Mutations at the interface between an antibody Fv and UPF0225 protein XC_4246

The surface covered by this antibody Fv ran from the amino-terminal tail of its target, UPF0225 protein XC_4246 of Xanthomonas campestris pv. campestris, across two helical segments and their adjoining loops to a strand near the carboxyl terminus. One part was rich in alanine and glycine, which left the backbone accessible, while another carried charged and aromatic side chains. All structures and outcomes described here were computed, and binding was never measured.

Target sequence: MSPSTPTDPCPCGRAAGYAQCCGQYHAGAAAPDAETLMRARYSAYVRRNVDYLLASWHPSTRPAELALDEGGRTTWLGLNVQRAIATGADTAEVVFLARYRIGGGSAVRMTEHSRFVREDGHWYYLDAR

Starting design: VH: QVQLQESGPGLVKPSETLSLTCTVSGFSHTKPNIHWVRQAPGKGLEWLGVILYEGDAYYNTPFTSRLTISVDTSKNQFSLKLSSVTAADTAVYYCARLKGFALAHWGQGTLVTVSS VL: EIVLTQSPDFQSVTPKEKVTITCRASQSVSGFLHWYQQKPDQSPKLLIKHAKTLESGIPSRFSGSGSGTDFTLTINSLEAEDAATYYCQQNFNLPPTFGQGTKLEIK

In silico complex, binder last:
């Protein structure tokens, strides 16, 4: 499998370029664990990839529609994964800090404790605590 | 609801470039990622690549030197170009879109014949 | 790349029979295995996603099972309209790959 171009750094903060990192999951490959799924979902918010966000959302909690920042007013400033915890054979939790800015405003820090479940080998985002 | 339509010339000469478009309609508030799959007559399905709406493309390894997939977001129009074609590139070409993680939406396909 | 091998390549079947088609992956694809039906001169049609989940609008006589490397598509009480070629497809890794196909014909 070959990406079309050398890429910018992955928004998720891992050392690889986007194409060899989160881009492969956006292109349809399976995320191997909950932390990777969470990082891929963060990158999808950065890139406004609605298809991936809805696909990776557990059906029981998935919104009917998702409108992302169409005007591009949100600037994502970074992601820091603080903890990734297996809570069962097919359940996990990830605690992370994301930073963003709206327009010319000040940076906002968002801490989230997200839950994930694995069904038929596929990790889904469930909700935040 | 989602409709995909392939179009392009049905006949291409060897060594030339095969060019196709996929027009996507019937969706709201989404930015589709579009896969291309082909099927030689009497043969199975072969994945060619995918273009993400933001412009990143991924190609199957045998095609990396000859294939270009692109998107014009102002028209929701996706393009495929395959250069230096031979008779082995004769196939029905499909564009398709995932629903979840499976290819649920397919165009009707367009036959491209590579012949002198 | 992950190779999917289907069995059988071809089967001549009688309506009302139970039909089983298998797909074996060269390495684990977990549950990322999907089944498609293709009738002559038509586009592939998604039947089953994630090995076991029936796509909306697909008759309940179709079912899927398996995980990892061994997967099965079952048609209970075959109908004449089920004459088609069936493909499995994985997208656990890029590139996505398809099995070689299983053609079902009605006797």
């Amino acid at each position: 499998m070959s990406p079309s171009t050398p890429t910018d750094p992955c928004p998720c903060g891992r050392a690889a370029g986007y194409a060899q990192c989160c881009g492969q999951y956006h292109a349809g490959a399976a995320a191997p664990d909950a932390e990777t799924l969470m990082r891929a979902r963060y990158s999808a918010y950065v890139r406004r990839n609605v298809d991936y966000l809805l696909a990776s959302w557990h059906p029981s909690t998935r919104p009917a529609e998702l409108a992302l920042d169409e005007g591009g007013r949100t600037t994502w400033l970074g992601l820091n994964v603080q903890r990734a915890i297996a809570t069962g054979a097919d359940t996990a939790e990830v605690v992370f800090l994301a930073r963003y800015r709206i327009g010319g405003g000040s940076a906002v820090r968002m801490t989230e404790h997200s839950r994930f479940v694995r069904e038929d080998g596929h990790w889904y985002y469930l909700d935040a605590r | 609801q989602v409709q995909l339509q392939e179009s392009g010339p049905g006949l291409v000469k060897p060594s030339e470039t095969l060019s196709l478009t996929c027009t996507v309609s019937g969706f709201s508030h989404t930015k589709p990622n579009i896969h291309w799959v082909r099927q030689a007559p009497g043969k199975g399905l072969e994945w060619l690549g995918v273009i993400l709406y933001e412009g990143d493309a991924y190609y199957n390894t045998p095609f990396t030197s000859r294939l270009t997939i692109s998107v014009d977001t102002s028209k929701n129009q996706f393009s495929l170009k395959l250069s230096s074609v031979t008779a082995a590139d004769t196939a029905v070409y499909y564009c398709a879109r995932l629903k979840g993680f499976a290819l649920a939406h397919w165009g009707q396909g367009t036959l491209v014949t590579v012949s002198s | 790349e992950i190779v999917l091998t289907q069995s059988p390549d071809f089967q001549s079947v009688t309506p009302k029979e139970k039909v089983t088609i298998t797909c074996r992956a060269s390495q684990s694809v977990s549950g990322f295995l999907h089944w498609y039906q293709q009738k002559p001169d038509q586009s592939p049609k998604l039947l089953i996603k994630h090995a076991k989940t029936l796509e909306s609008g697909i008759p309940s006589r179709f079912s899927g099972s398996g995980s990892g490397t061994d997967f099965t598509l079952t048609i209970n009480s075959l109908e004449a309209e089920d004459a088609a070629t069936y493909y499995c497809q994985q997208n656990f890794n890029l590139p996505p790959t398809f099995g070689q196909g299983t053609k079902l014909e009605i006797k």

Binder residues are marked HC for the heavy chain or LC for the light chain, and residues without a prefix belong to the target. Numbering is sequential along each chain and follows no antibody scheme. Each mutant was made from, and compared with, the current lead, which at first was the starting design.

1. The mutation HC G100D replaced a CDR-H3 glycine that only grazed A55. It was predicted to impair binding, and the starting design remained the lead. The aspartate formed a salt bridge with R62, and CDR-H1 gained contacts with L54 and A64, but HC A57 lost its backbone pairing with S4 and HC Y58 no longer lay against M1 and P3. The new charge pair may have been outweighed by a looser hold on the tail, or by the loss of glycine's flexibility.

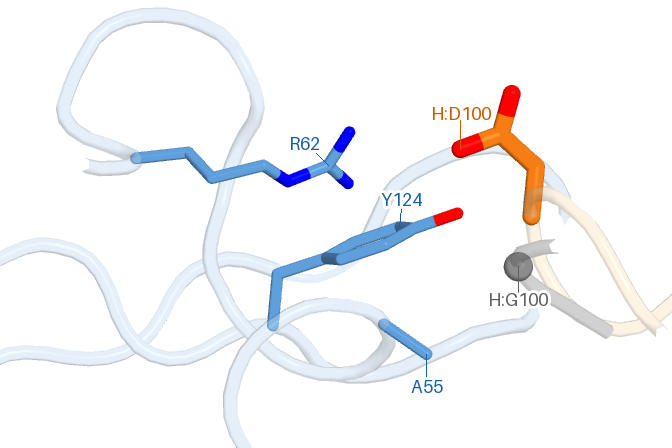
HC G100D is shown with target residues A55, R62 and Y124, with the old side chain in gray, the new one in orange and the target residues in blue. The close-ups each come from a single predicted structure, whose polar contacts are dashed; the text counts only contacts that most of the models share.

2. HC F101M altered the neighbouring CDR-H3 residue, whose ring rested on helix residues Y52, A55 and S56 and on strand residue H122. When methionine was introduced, predicted affinity fell, and the mutant was set aside. HC M101 kept the other contacts but lost S56, and LC L94 separated from Q24. A flexible chain probably covered this patch less well than a broad, rigid ring.

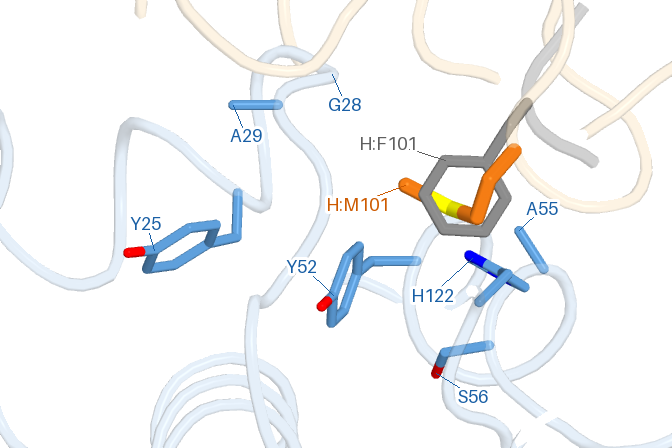
HC F101M is shown among target residues including Y52, A55, S56 and H122.

3. HC F101Y changed the same ring and was paired with LC F92M in CDR-L3, where phenylalanine lay against A30 and shared a backbone hydrogen bond with it. Examined in silico, the pair looked about neutral and was not retained. HC Y101 exchanged Y52 and A55 for Y124, kept S56 and H122, and hydrogen-bonded to the backbone of W123. LC M92 only brushed A29 and A30. A second aromatic residue thus seemed acceptable at HC position 101, although the two mutations could have offset each other.

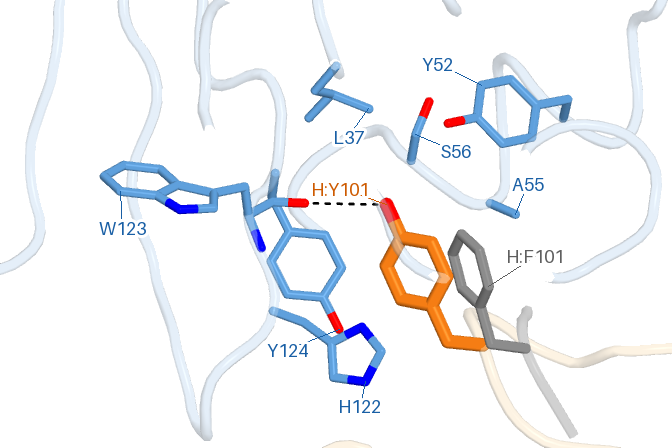
HC F101Y is shown with target residues including Y52, S56, H122, W123 and Y124.

4. LC P95L replaced a CDR-L3 proline that scarcely reached M1. It made no appreciable difference to predicted binding, so the lead was unchanged. Leucine packed against M1 and HC K31 gained contacts with R47 and R48, while the hydrogen bond from HC N33 to N49 and the contact of HC V50 with A27 disappeared. The gains and losses may simply have balanced.

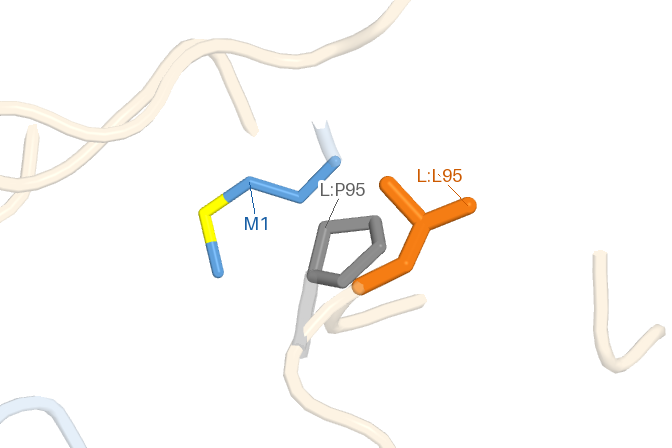
LC P95L is shown beside target residue M1.

5. HC Y59S shortened a CDR-H2 residue that leaned on S4 and paired its backbone with that of S2. With serine in place, predicted affinity rose, and this mutant became the current lead. HC S59 hydrogen-bonded to S4. Elsewhere, HC L52 reached Y18, HC Y58 bonded to the backbone of Q24, and HC N33 switched from N49 to the backbone of H26, although the bond from HC T61 to M1 was lost. In this background, a small polar residue beside the tail may have let the heavy chain settle better against the nearby helix.

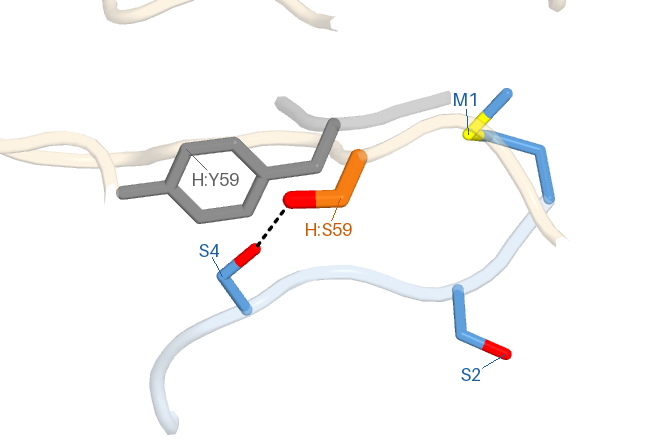
HC Y59S is shown with target residues M1, S2 and S4.

6. LC H50Y enlarged a CDR-L2 side chain that sat against H122. In the calculation it appeared to be a step down, and histidine was kept. Tyrosine still packed against H122 but added no hydrogen bond there. At the tail, HC G55 and HC D56 gained hydrogen bonds while HC A57 lost its backbone pairing with S4. The local contacts did not explain the decline.

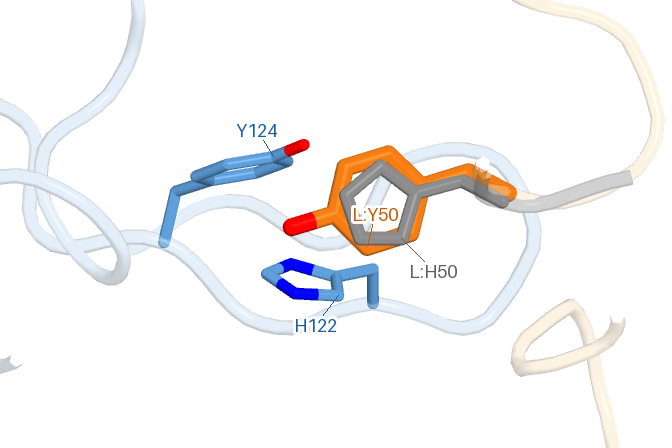
LC H50Y is shown with target residues H122 and Y124.

7. LC F32T and LC L94D were made together. The CDR-L1 phenylalanine had spanned A30 and H122, and the CDR-L3 leucine had touched M1 and Q24. The combination was predicted to impair binding severely and was discarded. LC T32 left A30, but packed against H122 and hydrogen-bonded to it and to the backbone of D120. LC D94 retained only M1. Placing a charge in a packing position without a salt-bridge partner was a plausible cost, but this mutant could not separate the two effects.

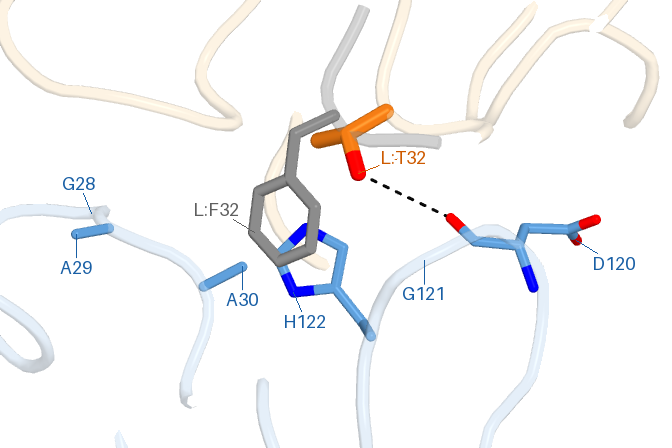
LC F32T is shown with target residues including A30, D120, G121 and H122.

8. LC F32Y and LC F92Y each added a hydroxyl to a ring lying against A30, the first of which also touched H122. When both were introduced, predicted affinity held roughly steady, and the lead stayed as it was. Both tyrosines preserved the earlier contacts, and LC Y32 added a hydrogen bond to H122. Losses elsewhere, including the salt bridge between HC E54 and R47, may have cancelled any benefit.

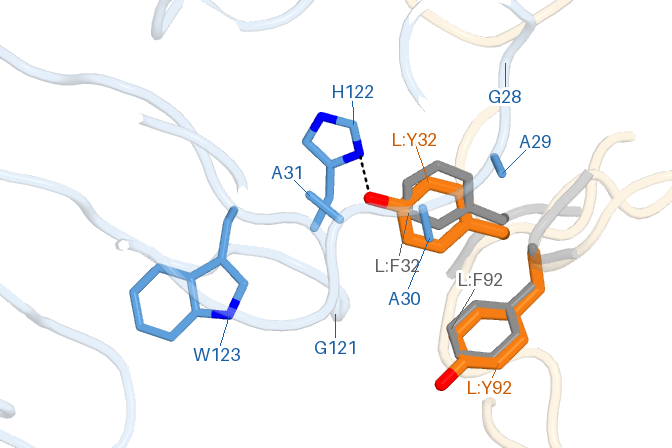
LC F32Y and LC F92Y are shown with target residues including A29, A30, A31 and H122.

9. LC F32M substituted a flexible chain for the ring between A30 and H122. Assessed in silico, it looked like a far poorer binder and was not carried forward. Methionine touched A30 but not H122. On the heavy chain, HC H29 gained E65, while HC L52 lost Y18 and HC N33 lost H26. These distant changes suggested a shift of the whole binder, although the contacts alone did not account for so large a decline.

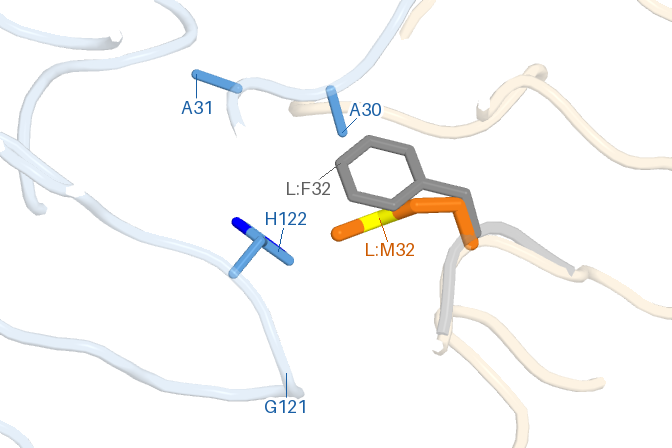
LC F32M is shown with target residues A30, A31, G121 and H122, with the previous binder superimposed on the new pose.

10. LC F32D placed a short acidic residue at the same site, again removing the ring that contacted A30 and H122. It left predicted binding essentially unmoved and was not adopted. Aspartate gave up the packing but hydrogen-bonded to H122, and HC K31 traded its proximity to the like-charged R48 for a salt bridge with E70. These polar gains may have compensated for the missing ring.

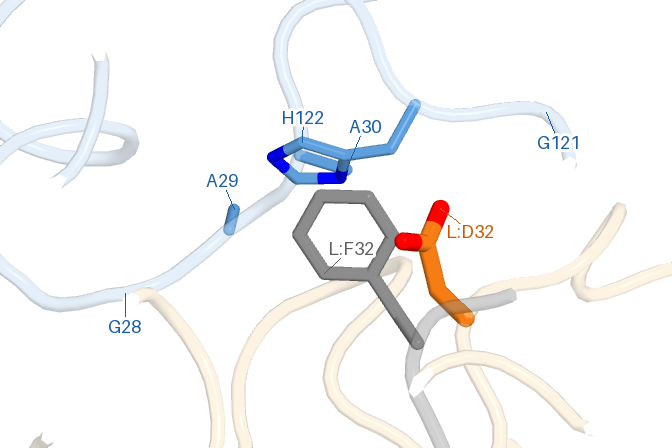
LC F32D is shown with target residues including A30, G121 and H122.

11. LC F32Y was next made alone, on the phenylalanine that bridged A30 and H122. With this mutation, predicted affinity rose slightly, and the mutant became the current lead. Tyrosine kept both packing contacts and added a hydrogen bond to H122, and the only loss was the packing of LC K52 against D120. The small gain probably came from adding a polar contact while leaving the rest of the interface nearly undisturbed.

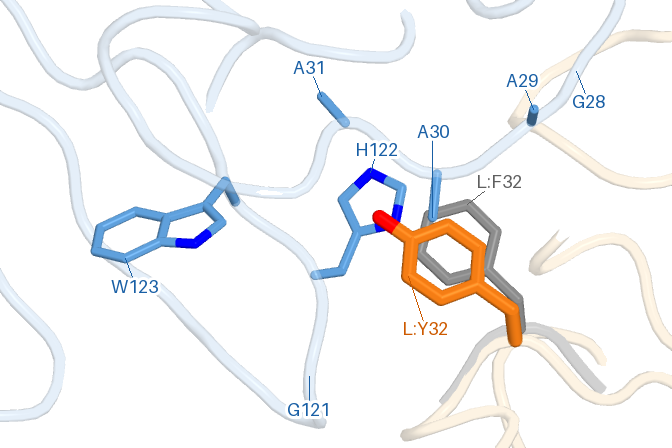
LC F32Y is shown with target residues including A30, G121, H122 and W123.

12. HC K31R was combined with HC A57T. The CDR-H1 lysine had lain against R48 despite their like charges, and the CDR-H2 alanine had paired its backbone with that of S4. The computed result was a slight improvement, and both mutations passed into the current lead. HC R31 stayed close to R48 and added a hydrogen bond to the backbone of R47. HC T57 kept the backbone pairing and bonded to S4 through its hydroxyl, and LC K52 regained its packing against D120. Either new hydrogen bond could have contributed, as neither mutation was examined alone.

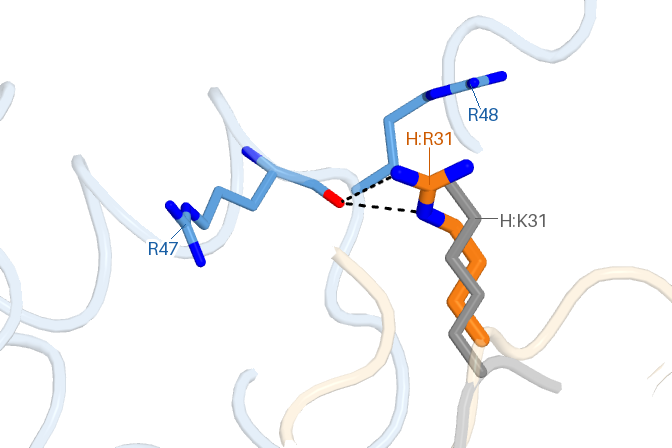
HC K31R is shown with target residues R47 and R48.

13. HC F101M was repeated in this lead, where the phenylalanine covered Y52, A55 and S56. It was predicted to weaken binding slightly, and phenylalanine was retained. Methionine left the helix for G28, LC H50 stopped packing against H122, and LC K52 lost its salt bridge and packing with D120. Together with the earlier methionine mutant, this suggested that a ring was better suited to the patch.

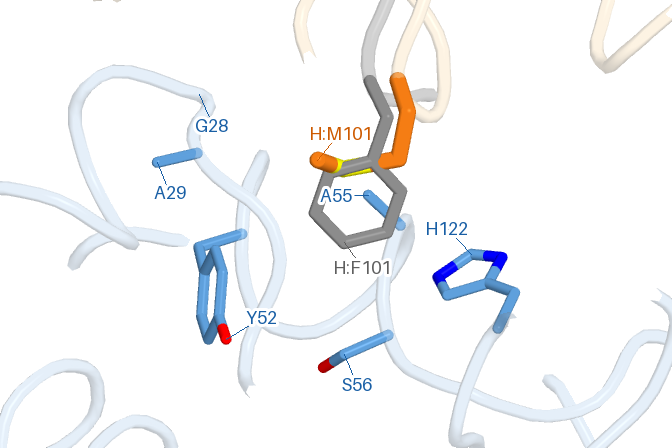
HC F101M is shown with target residues including G28, Y52, A55 and S56.

14. HC S59Y restored the starting tyrosine in place of the serine that hydrogen-bonded to S4. When it was put back, predicted affinity was about the same, and the lead kept serine. HC Y59 made only glancing contact with M1 and S2, while HC T57 gained a backbone hydrogen bond to S4 and HC H29 reached V50 and E65. The earlier advantage of serine therefore seemed to depend on context, perhaps because HC T57 now also secured S4.

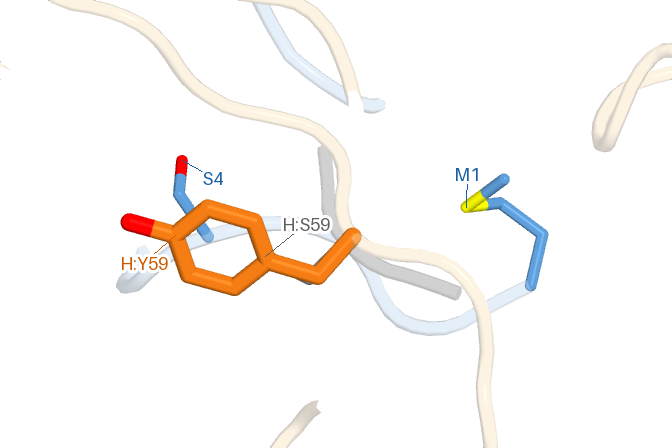
HC S59Y is shown with target residues M1 and S4.

15. LC Y32S removed the ring that packed against A30 and H122 and hydrogen-bonded to the latter. In silico the exchange looked roughly even, and tyrosine stayed in the lead. Serine hardly reached either residue, but LC H50 gained a hydrogen bond to Y124 and HC D56 met T5. The tyrosine contacts were apparently dispensable, possibly because other residues compensated.

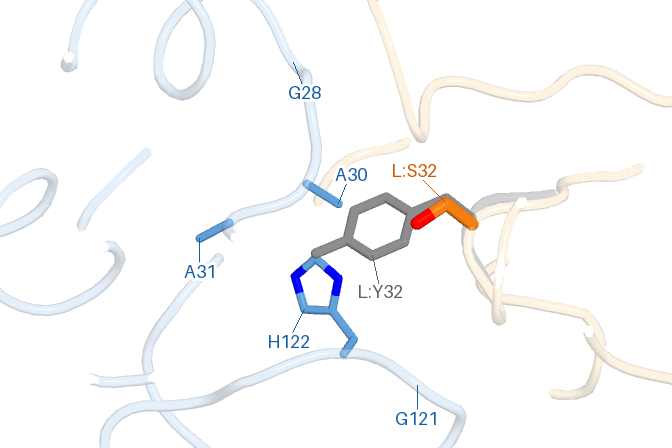
LC Y32S is shown with target residues including A30, G121 and H122.

The best design overall was mutant 12, which carried HC K31R, HC A57T, HC Y59S and LC F32Y. It was predicted to bind far better than the starting design, and its interface was modelled with confidence.

Final design: VH: QVQLQESGPGLVKPSETLSLTCTVSGFSHTRPNIHWVRQAPGKGLEWLGVILYEGDTYSNTPFTSRLTISVDTSKNQFSLKLSSVTAADTAVYYCARLKGFALAHWGQGTLVTVSS VL: EIVLTQSPDFQSVTPKEKVTITCRASQSVSGYLHWYQQKPDQSPKLLIKHAKTLESGIPSRFSGSGSGTDFTLTINSLEAEDAATYYCQQNFNLPPTFGQGTKLEIK

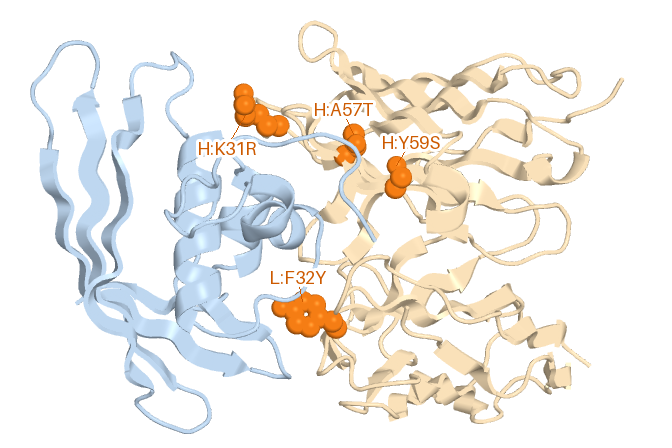
The whole final complex is shown with the target in pale blue, the binder in pale orange and the side chains that differ from the start as orange spheres.

Taken together, the predictions favoured a binder that packed against the target's helices and offered hydrogen bonds to its tail and exposed backbone. HC L52 and HC Y58 covered the helical surface around G23 and A27, acidic HC E54 and HC D56 paired with R47, and HC R97 paired with D51. On the light chain, LC N91 and LC F92 bonded to the backbone of G28 and A30, respectively, and LC K52 paired with D120. None of these positions was mutated alone, so their importance was inferred from the modelled contacts.

Among the other positions, the predictions favoured an aromatic ring at HC 101 and histidine over tyrosine at LC 50. They also favoured small hydroxyl-bearing residues facing S4, although serine at HC 59 helped only in the earlier background, and the slight gain with threonine at HC 57 was shared with arginine at HC 31. At LC 32, tyrosine had a slight edge over phenylalanine, and aspartate and serine were tolerated. The changes to avoid, on the computed evidence, were methionine at HC 101, aspartate in place of glycine at HC 100 and, above all, methionine at LC 32 or the combination of threonine at LC 32 with aspartate at LC 94.